Nanobody edits against the prophage integrase IntS

The surface that this nanobody covers on IntS, a prophage integrase from Enterobacterales, spans helices, strands and connecting loops, and mixes charged with hydrophobic side chains. All structures and outcomes here come from computation, and none has been measured.

Target sequence: MALSDVKVRSAKPEAKAYKLTDGEGMVLLVHPNGSKYWRLRYRFGGKEKMLALGKYPEVSLADARARRDEARKLLANGVDPSENKKAVKVEQEQEAITLK

Starting nanobody: QVQLVESGGGLVQPGGSLRLSCAASGFSFIFAAMGWYRQAPGKQRELVARFIFPSSTNYADSVKGRFTISGDNAKNTVYLQMNSLKPEDTAVYYCNARLVGDDDDDDVYDYWGQGTQVTVSS

The predicted pose of the binder on its target:
Amino acid sequence: MALSDVKVRSAKPEAKAYKLTDGEGMVLLVHPNGSKYWRLRYRFGGKEKMLALGKYPEVSLADARARRDEARKLLANGVDPSENKKAVKVEQEQEAITLK
Amino acid sequence: QVQLVESGGGLVQPGGSLRLSCAASGFSFIFAAMGWYRQAPGKQRELVARFIFPSSTNYADSVKGRFTISGDNAKNTVYLQMNSLKPEDTAVYYCNARLVGDDDDDDVYDYWGQGTQVTVSS
Repeated sequence: MALSDVKVRSAKPEAKAYKLTDGEGMVLLVHPNGSKYWRLRYRFGGKEKMLALGKYPEVSLADARARRDEARKLLANGVDPSENKKAVKVEQEQEAITLK
Repeated sequence: QVQLVESGGGLVQPGGSLRLSCAASGFSFIFAAMGWYRQAPGKQRELVARFIFPSSTNYADSVKGRFTISGDNAKNTVYLQMNSLKPEDTAVYYCNARLVGDDDDDDVYDYWGQGTQVTVSS
């Protein structure tokens, strides 16, 4: 069942980290210290992966869903959102003429 | 590798305008909390503006109505439009990116640019 703002705000920390499901692969990770993190579970290249979408309340439920949707658009186009998040590769070949 | 490169600083008269740019590489800013901070001589670094994709913004009280933060997804760049500049806006302006770790990592990572000088003086 999808999360609500009330459910997200009222989620209490427990002895172990736990996850609350929103939908379309997104979960709220509730850390024992009370921190709440947005995560997207997805599959890419036959592997299950997880993308961090931000930290509640800095990133709201609505903003997290928008970020999930952008990540899912990347997936639909065959792009791993974790790689898109991490790095744009330096264009080493174009710089080779001026380097070594 | 994560890089933040600021530009657009300079010398301007009171009442003038400047537009700062922060070009991000090594990550997509749409998954970060992006911010502009400033530090005047002898003062602590302070938050000026924050942008949370797709639309959330937050401003220091001292700049509300004068400064606007925005993002351009296609260029992976965040801007700070600074209008009605005052001498007290003189500072080094720093871009910040705050990223949450992937997988089971719950750490928060802050990345900083080298800063760009803004000087408001007649």

Numbering runs sequentially along each chain, without an antibody scheme. Every edit is in the binder, and each mutant is built on the running best. That is initially the starting design, which has no reliable placement on the target.

Predicted binding by the A32V and G101M mutant trails that of the running best. The edits add hydrophobic bulk to CDR1 and CDR3, but the binder still finds no dependable position, so contacts offer no explanation.

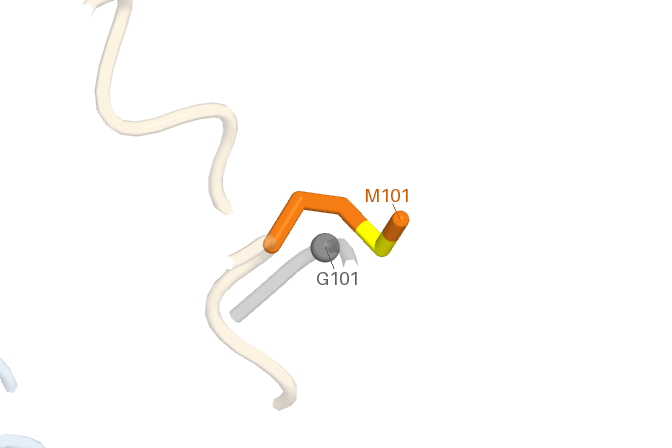
G101M, with no target residue nearby and the old binder overlaid on the new pose; close-ups show old side chains in gray, new ones in orange and target residues in blue. The close-ups each come from a single predicted structure, whose polar contacts are dashed; the text follows the consensus of the predictions, so the two can differ.

The binder with F31A is predicted to underperform the running best. CDR1 loses an aromatic ring that might supply useful hydrophobic surface, though neither version docks reliably enough to tell.

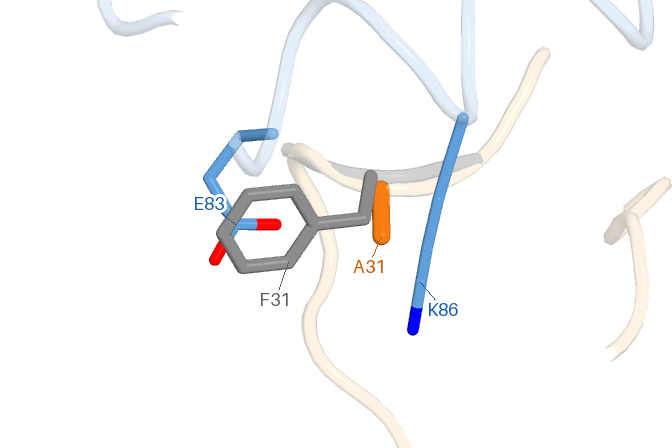
F31A with target E83 and K86, the old binder overlaid on the new pose.

Combining I30Y and D103T brings a loss in predicted binding. CDR1 gains a ring and CDR3 sheds a negative charge. Placement stays uncertain, and the two effects cannot be separated.

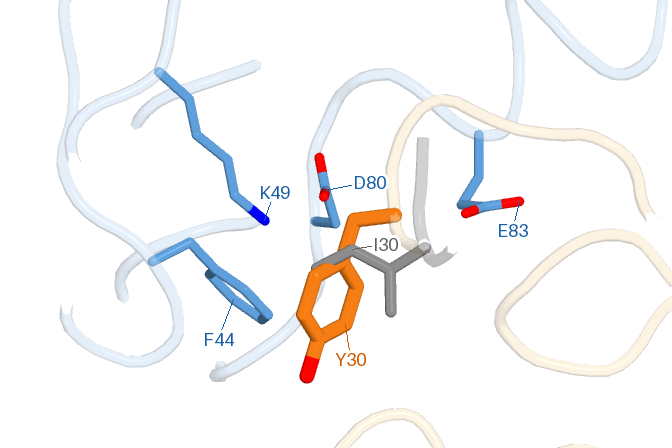
I30Y with target F44, K49, D80 and E83, the old binder overlaid on the new pose.

Modelled binding by the P54A mutant falls below that of the running best. Replacing proline may loosen the CDR2 backbone, but there is no trustworthy complex in which to check.

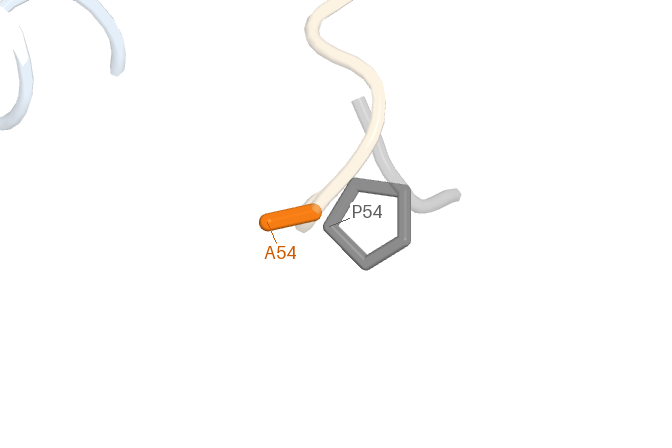
P54A, with no target residue nearby and the old binder overlaid on the new pose.

The binder with P54E is also expected to underperform the running best, and its position remains unresolved. Since a small neutral residue and an acidic one both lose here, the proline itself probably matters.

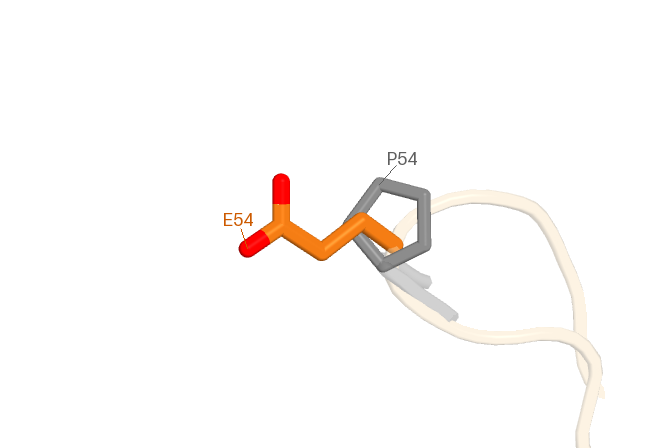
P54E, with no target residue nearby and the old binder overlaid on the new pose.

For F31V with D106F, the computed consequence is weaker binding. CDR1 gives up a ring while CDR3 gains one in place of an acid. The complex is still ill defined, and neither edit can be singled out.

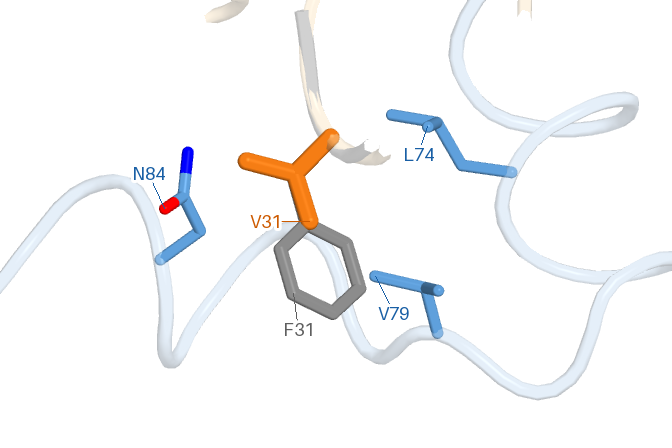
F31V with target L74, V79 and N84, the old binder overlaid on the new pose.

Predicted binding by the V100K mutant lags behind that of the running best. A compact hydrophobic residue in CDR3 becomes long and positive, with no settled contacts before or after to account for the result.

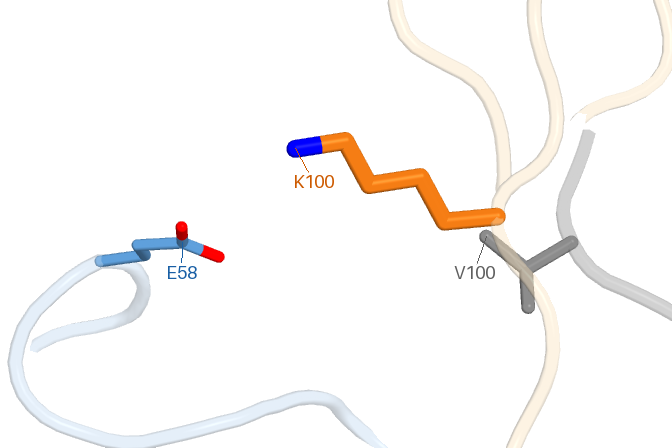
V100K with target E58, the old binder overlaid on the new pose.

The binder with A32F is predicted to outbind the running best. A credible pose appears, with the new CDR1 ring resting against N84 and V88 on a target helix. Phenylalanine probably reaches surface that alanine cannot, and the smaller valine, tried alongside G101M, gives no such pose. A32F is carried forward.

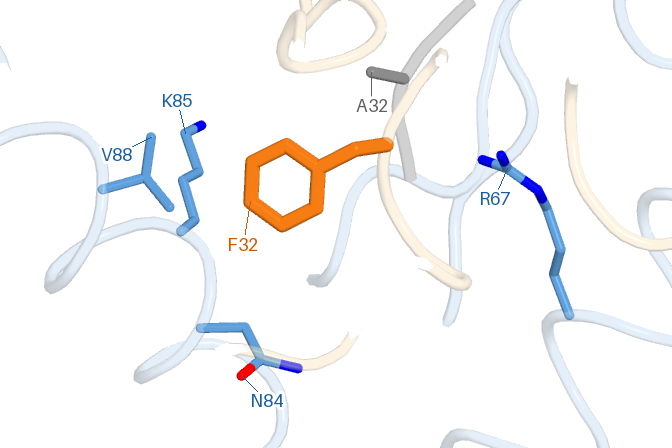
A32F with target R67, N84, K85 and V88.

Pairing I52D with Y109W brings a large loss in predicted binding. Before the edits, I52 in CDR2 lies against target E58, and Y109 in CDR3 against K89 and Q92. Afterwards the pose is no longer reliable. An aspartate beside E58 could be repelled, and tryptophan could be too bulky, but either might be responsible.

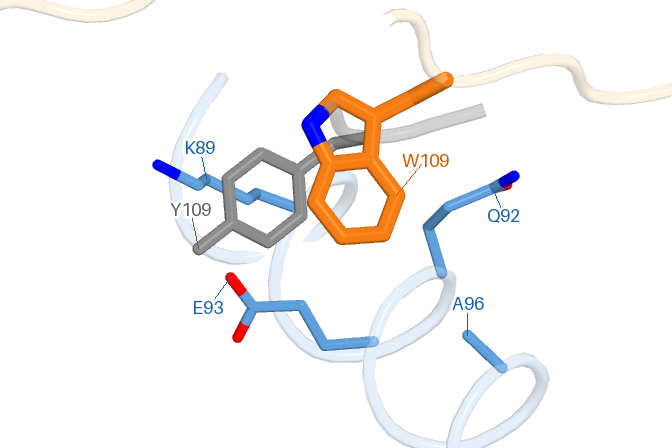
Y109W with target K89, Q92, E93 and A96.

Modelled binding by the D106L mutant far surpasses that of the running best. The CDR3 aspartate has no lasting partner, whereas leucine settles against L29 and Y37 on the target's strands, a hydrophobic patch that likely suits it better than a charge. The earlier D106F comes coupled to F31V, so it says little about this patch.

The pose also shifts. Binder F31 now meets target L53 and R67, and binder I52 meets V59. Binder V2 and F32 leave A87 and V88 respectively, and the S28 backbone loses its hydrogen bond to N84. D106L joins A32F in the running best.

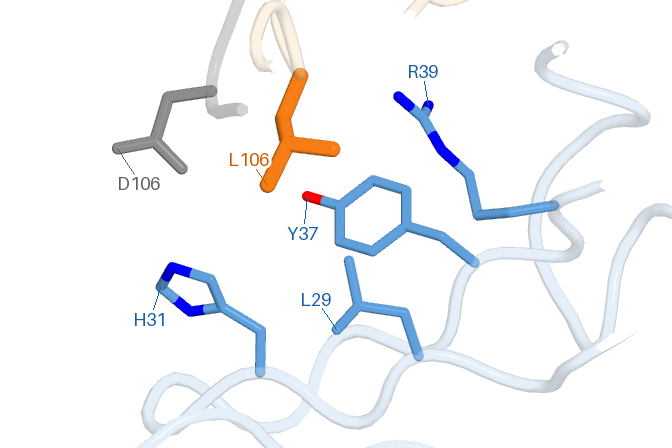
D106L with target L29, H31, Y37 and R39, the old binder overlaid on the new pose.

The binder with P54V is expected to underperform the running best by a wide margin. The CDR2 proline sits against target D63 and A66, and with valine the placement becomes uncertain. Together with P54A and P54E, this suggests that the ring holds the loop in a useful shape.

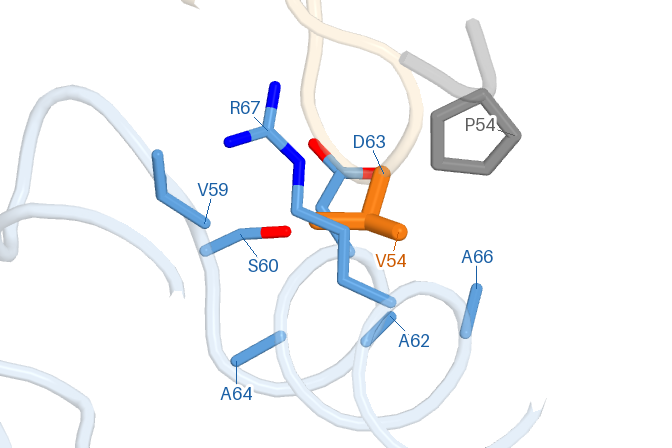
P54V laid onto the earlier pose, with nearby target residues including V59, D63, A66 and R67.

For G26I with F53Y, the computed consequence is much weaker binding. G26 in CDR1 only grazes target V88, and isoleucine makes no consistent contact. In CDR2, Y53 keeps the backbone hydrogen bond to target R67 and the contact with E70, while adding a hydrogen bond to E70 and a contact with A66.

The binder shifts, bringing its F27 to target L74 and N84 and its I30 to R67, but pulling its F31 off L53, R67 and A71. That loss may outweigh the new contacts, though this mutant cannot show which edit causes it.

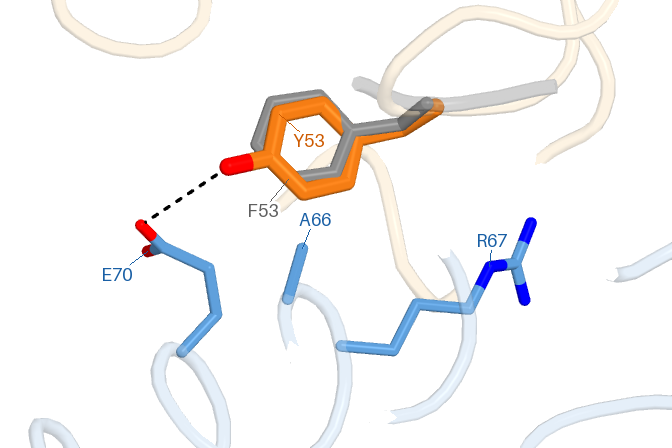
F53Y with target A66, R67 and E70.

Predicted binding by the D110N mutant falls far short of the running best. This CDR3 aspartate has no persistent target partner, yet swapping it for its neutral amide leaves the pose in doubt. Direct contacts do not explain this.

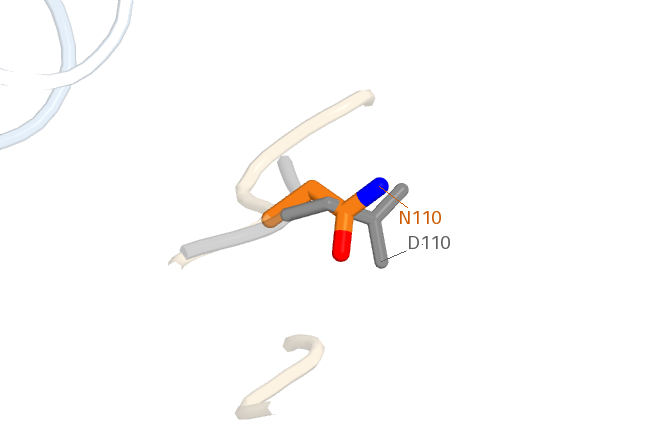
D110N laid onto the earlier pose, with no target residue nearby.

The binder with G26I alone is modelled as greatly underperforming the running best. The light touch on target V88 disappears, the pose shifts, and binder F31 again leaves L53, R67 and A71. Binder F27 gains N84, and F53 gains A66 and R67. G26I therefore suffices for a large loss without F53Y, perhaps because CDR1 needs a backbone shape that glycine adopts easily.

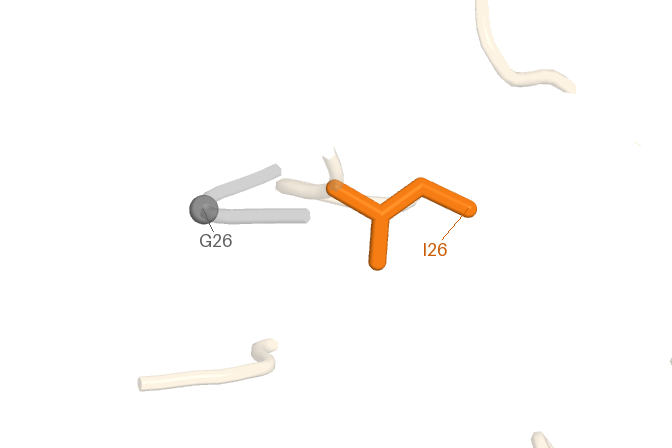
G26I, with no target residue nearby and the old binder overlaid on the new pose.

D110S brings a large loss in predicted binding. As with asparagine, the binder can no longer be placed with confidence. Both replacements remove a negative charge, which may support the CDR3 conformation or attract the target from a distance.

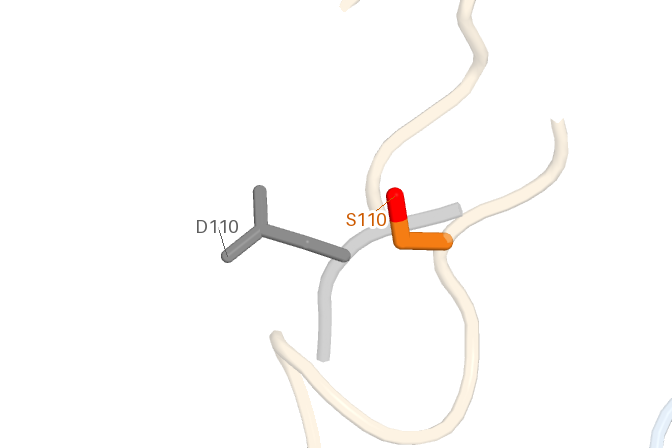
D110S, with no target residue nearby.

Modelled binding by the A33N and F53Y mutant surpasses that of the running best. A33 in CDR1 only brushes target E58, while asparagine hydrogen-bonds to both E58 and R67, plausibly because its amide can donate and accept. Y53 again retains the phenylalanine's contacts and adds a hydrogen bond to target E70.

Binder F31 gains target E70 and P81 while giving up K85, and binder V2 returns to A87. Neither edit is tested alone, so the credit belongs to the pair, and both are kept.

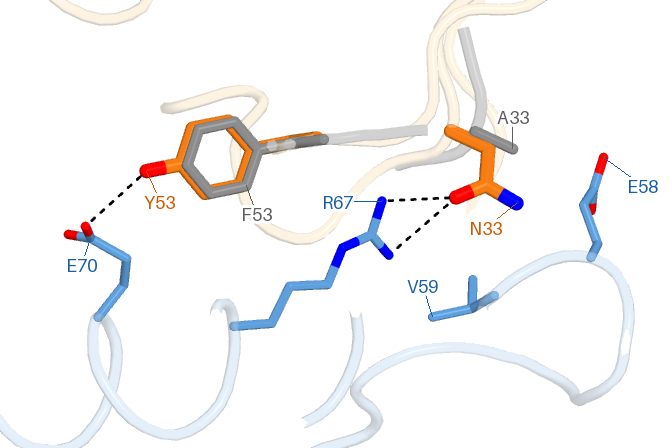
A33N and F53Y with target E58, V59, R67 and E70.

The binder with R50T and S56A is expected to underperform the running best severely. In CDR2, R50 lies against target E58 and forms a salt bridge with it, and S56 hydrogen-bonds to D63. Threonine loses hold of the target, and alanine merely skims D63. Binder N33 also loses its bond to R67, and other contacts slip.

New interactions, including a salt bridge from binder D103 to target R39, do not compensate. The acidic E58 and D63 probably need polar partners, though each edit's share is unknown.

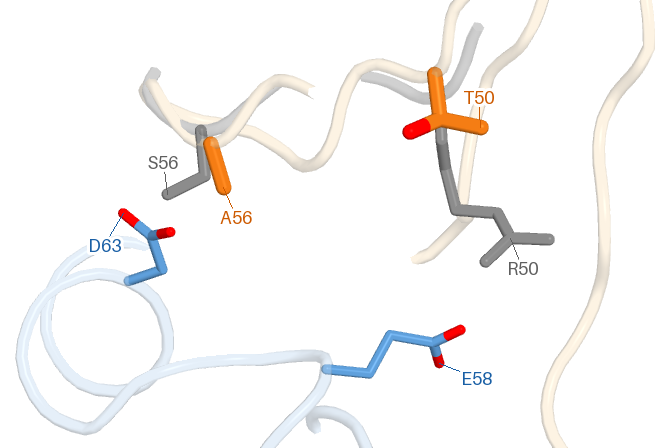
R50T and S56A with target E58 and D63.

For G26I on this newer background, the computed consequence is again much weaker binding. Glycine lightly touches target N84 and A87, while isoleucine holds no partner. Binder I30 and F31 gain contacts, but V2 leaves target A87 and V88, and F27 leaves V88. The branched side chain seems to disturb its neighbors while contributing nothing itself.

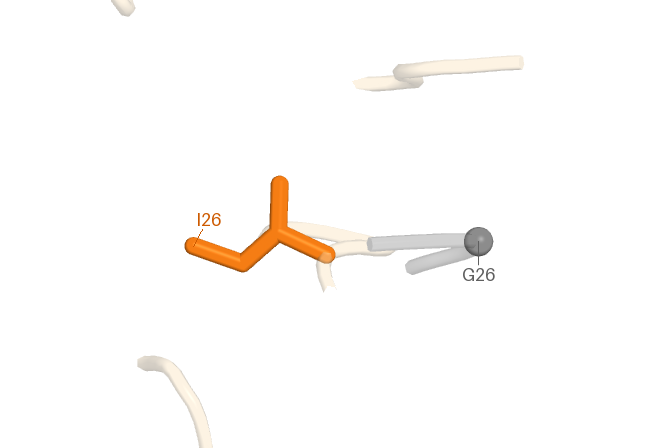
G26I, with no target residue nearby and the old binder overlaid on the new pose.

The best design overall carries A32F, A33N, F53Y and D106L. It has a confidently modelled interface and is predicted to bind far better than the start.

Final nanobody: QVQLVESGGGLVQPGGSLRLSCAASGFSFIFFNMGWYRQAPGKQRELVARFIYPSSTNYADSVKGRFTISGDNAKNTVYLQMNSLKPEDTAVYYCNARLVGDDDDLDVYDYWGQGTQVTVSS

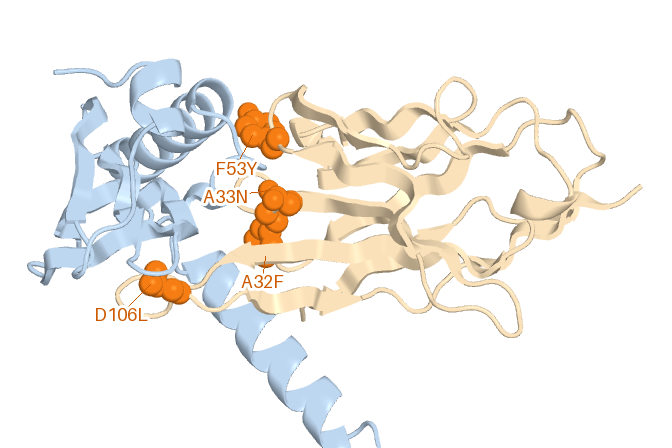
The whole final complex, with the target in pale blue, the binder in pale orange and the side chains that differ from the start as orange spheres.

The predictions favor hydrophobic side chains at three places on this target. Binder F31 sits among target L51, L53, A71, L74 and P81, binder F32 rests on K85 and V88, and binder L106 covers L29 and Y37. Of these, F32 and L106 each improve the design as single edits.

The target's charged residues appear to want polar partners: binder R50 for E58, N33 for E58 and R67, Y53 for E70 and S56 for D63, although these are tested only in pairs. In the final model, binder D102 and D105 also form salt bridges with target K85 and K89, and neither is tested by an edit.

The predictions also favor keeping binder G26, P54 and D110, whose roles may be largely indirect, along with V100, which ends up against target Y37, A52 and K55. They count against shrinking F31, placing lysine at position 100, combining I52D with Y109W, and stripping the R50 and S56 partners from the target's acidic residues.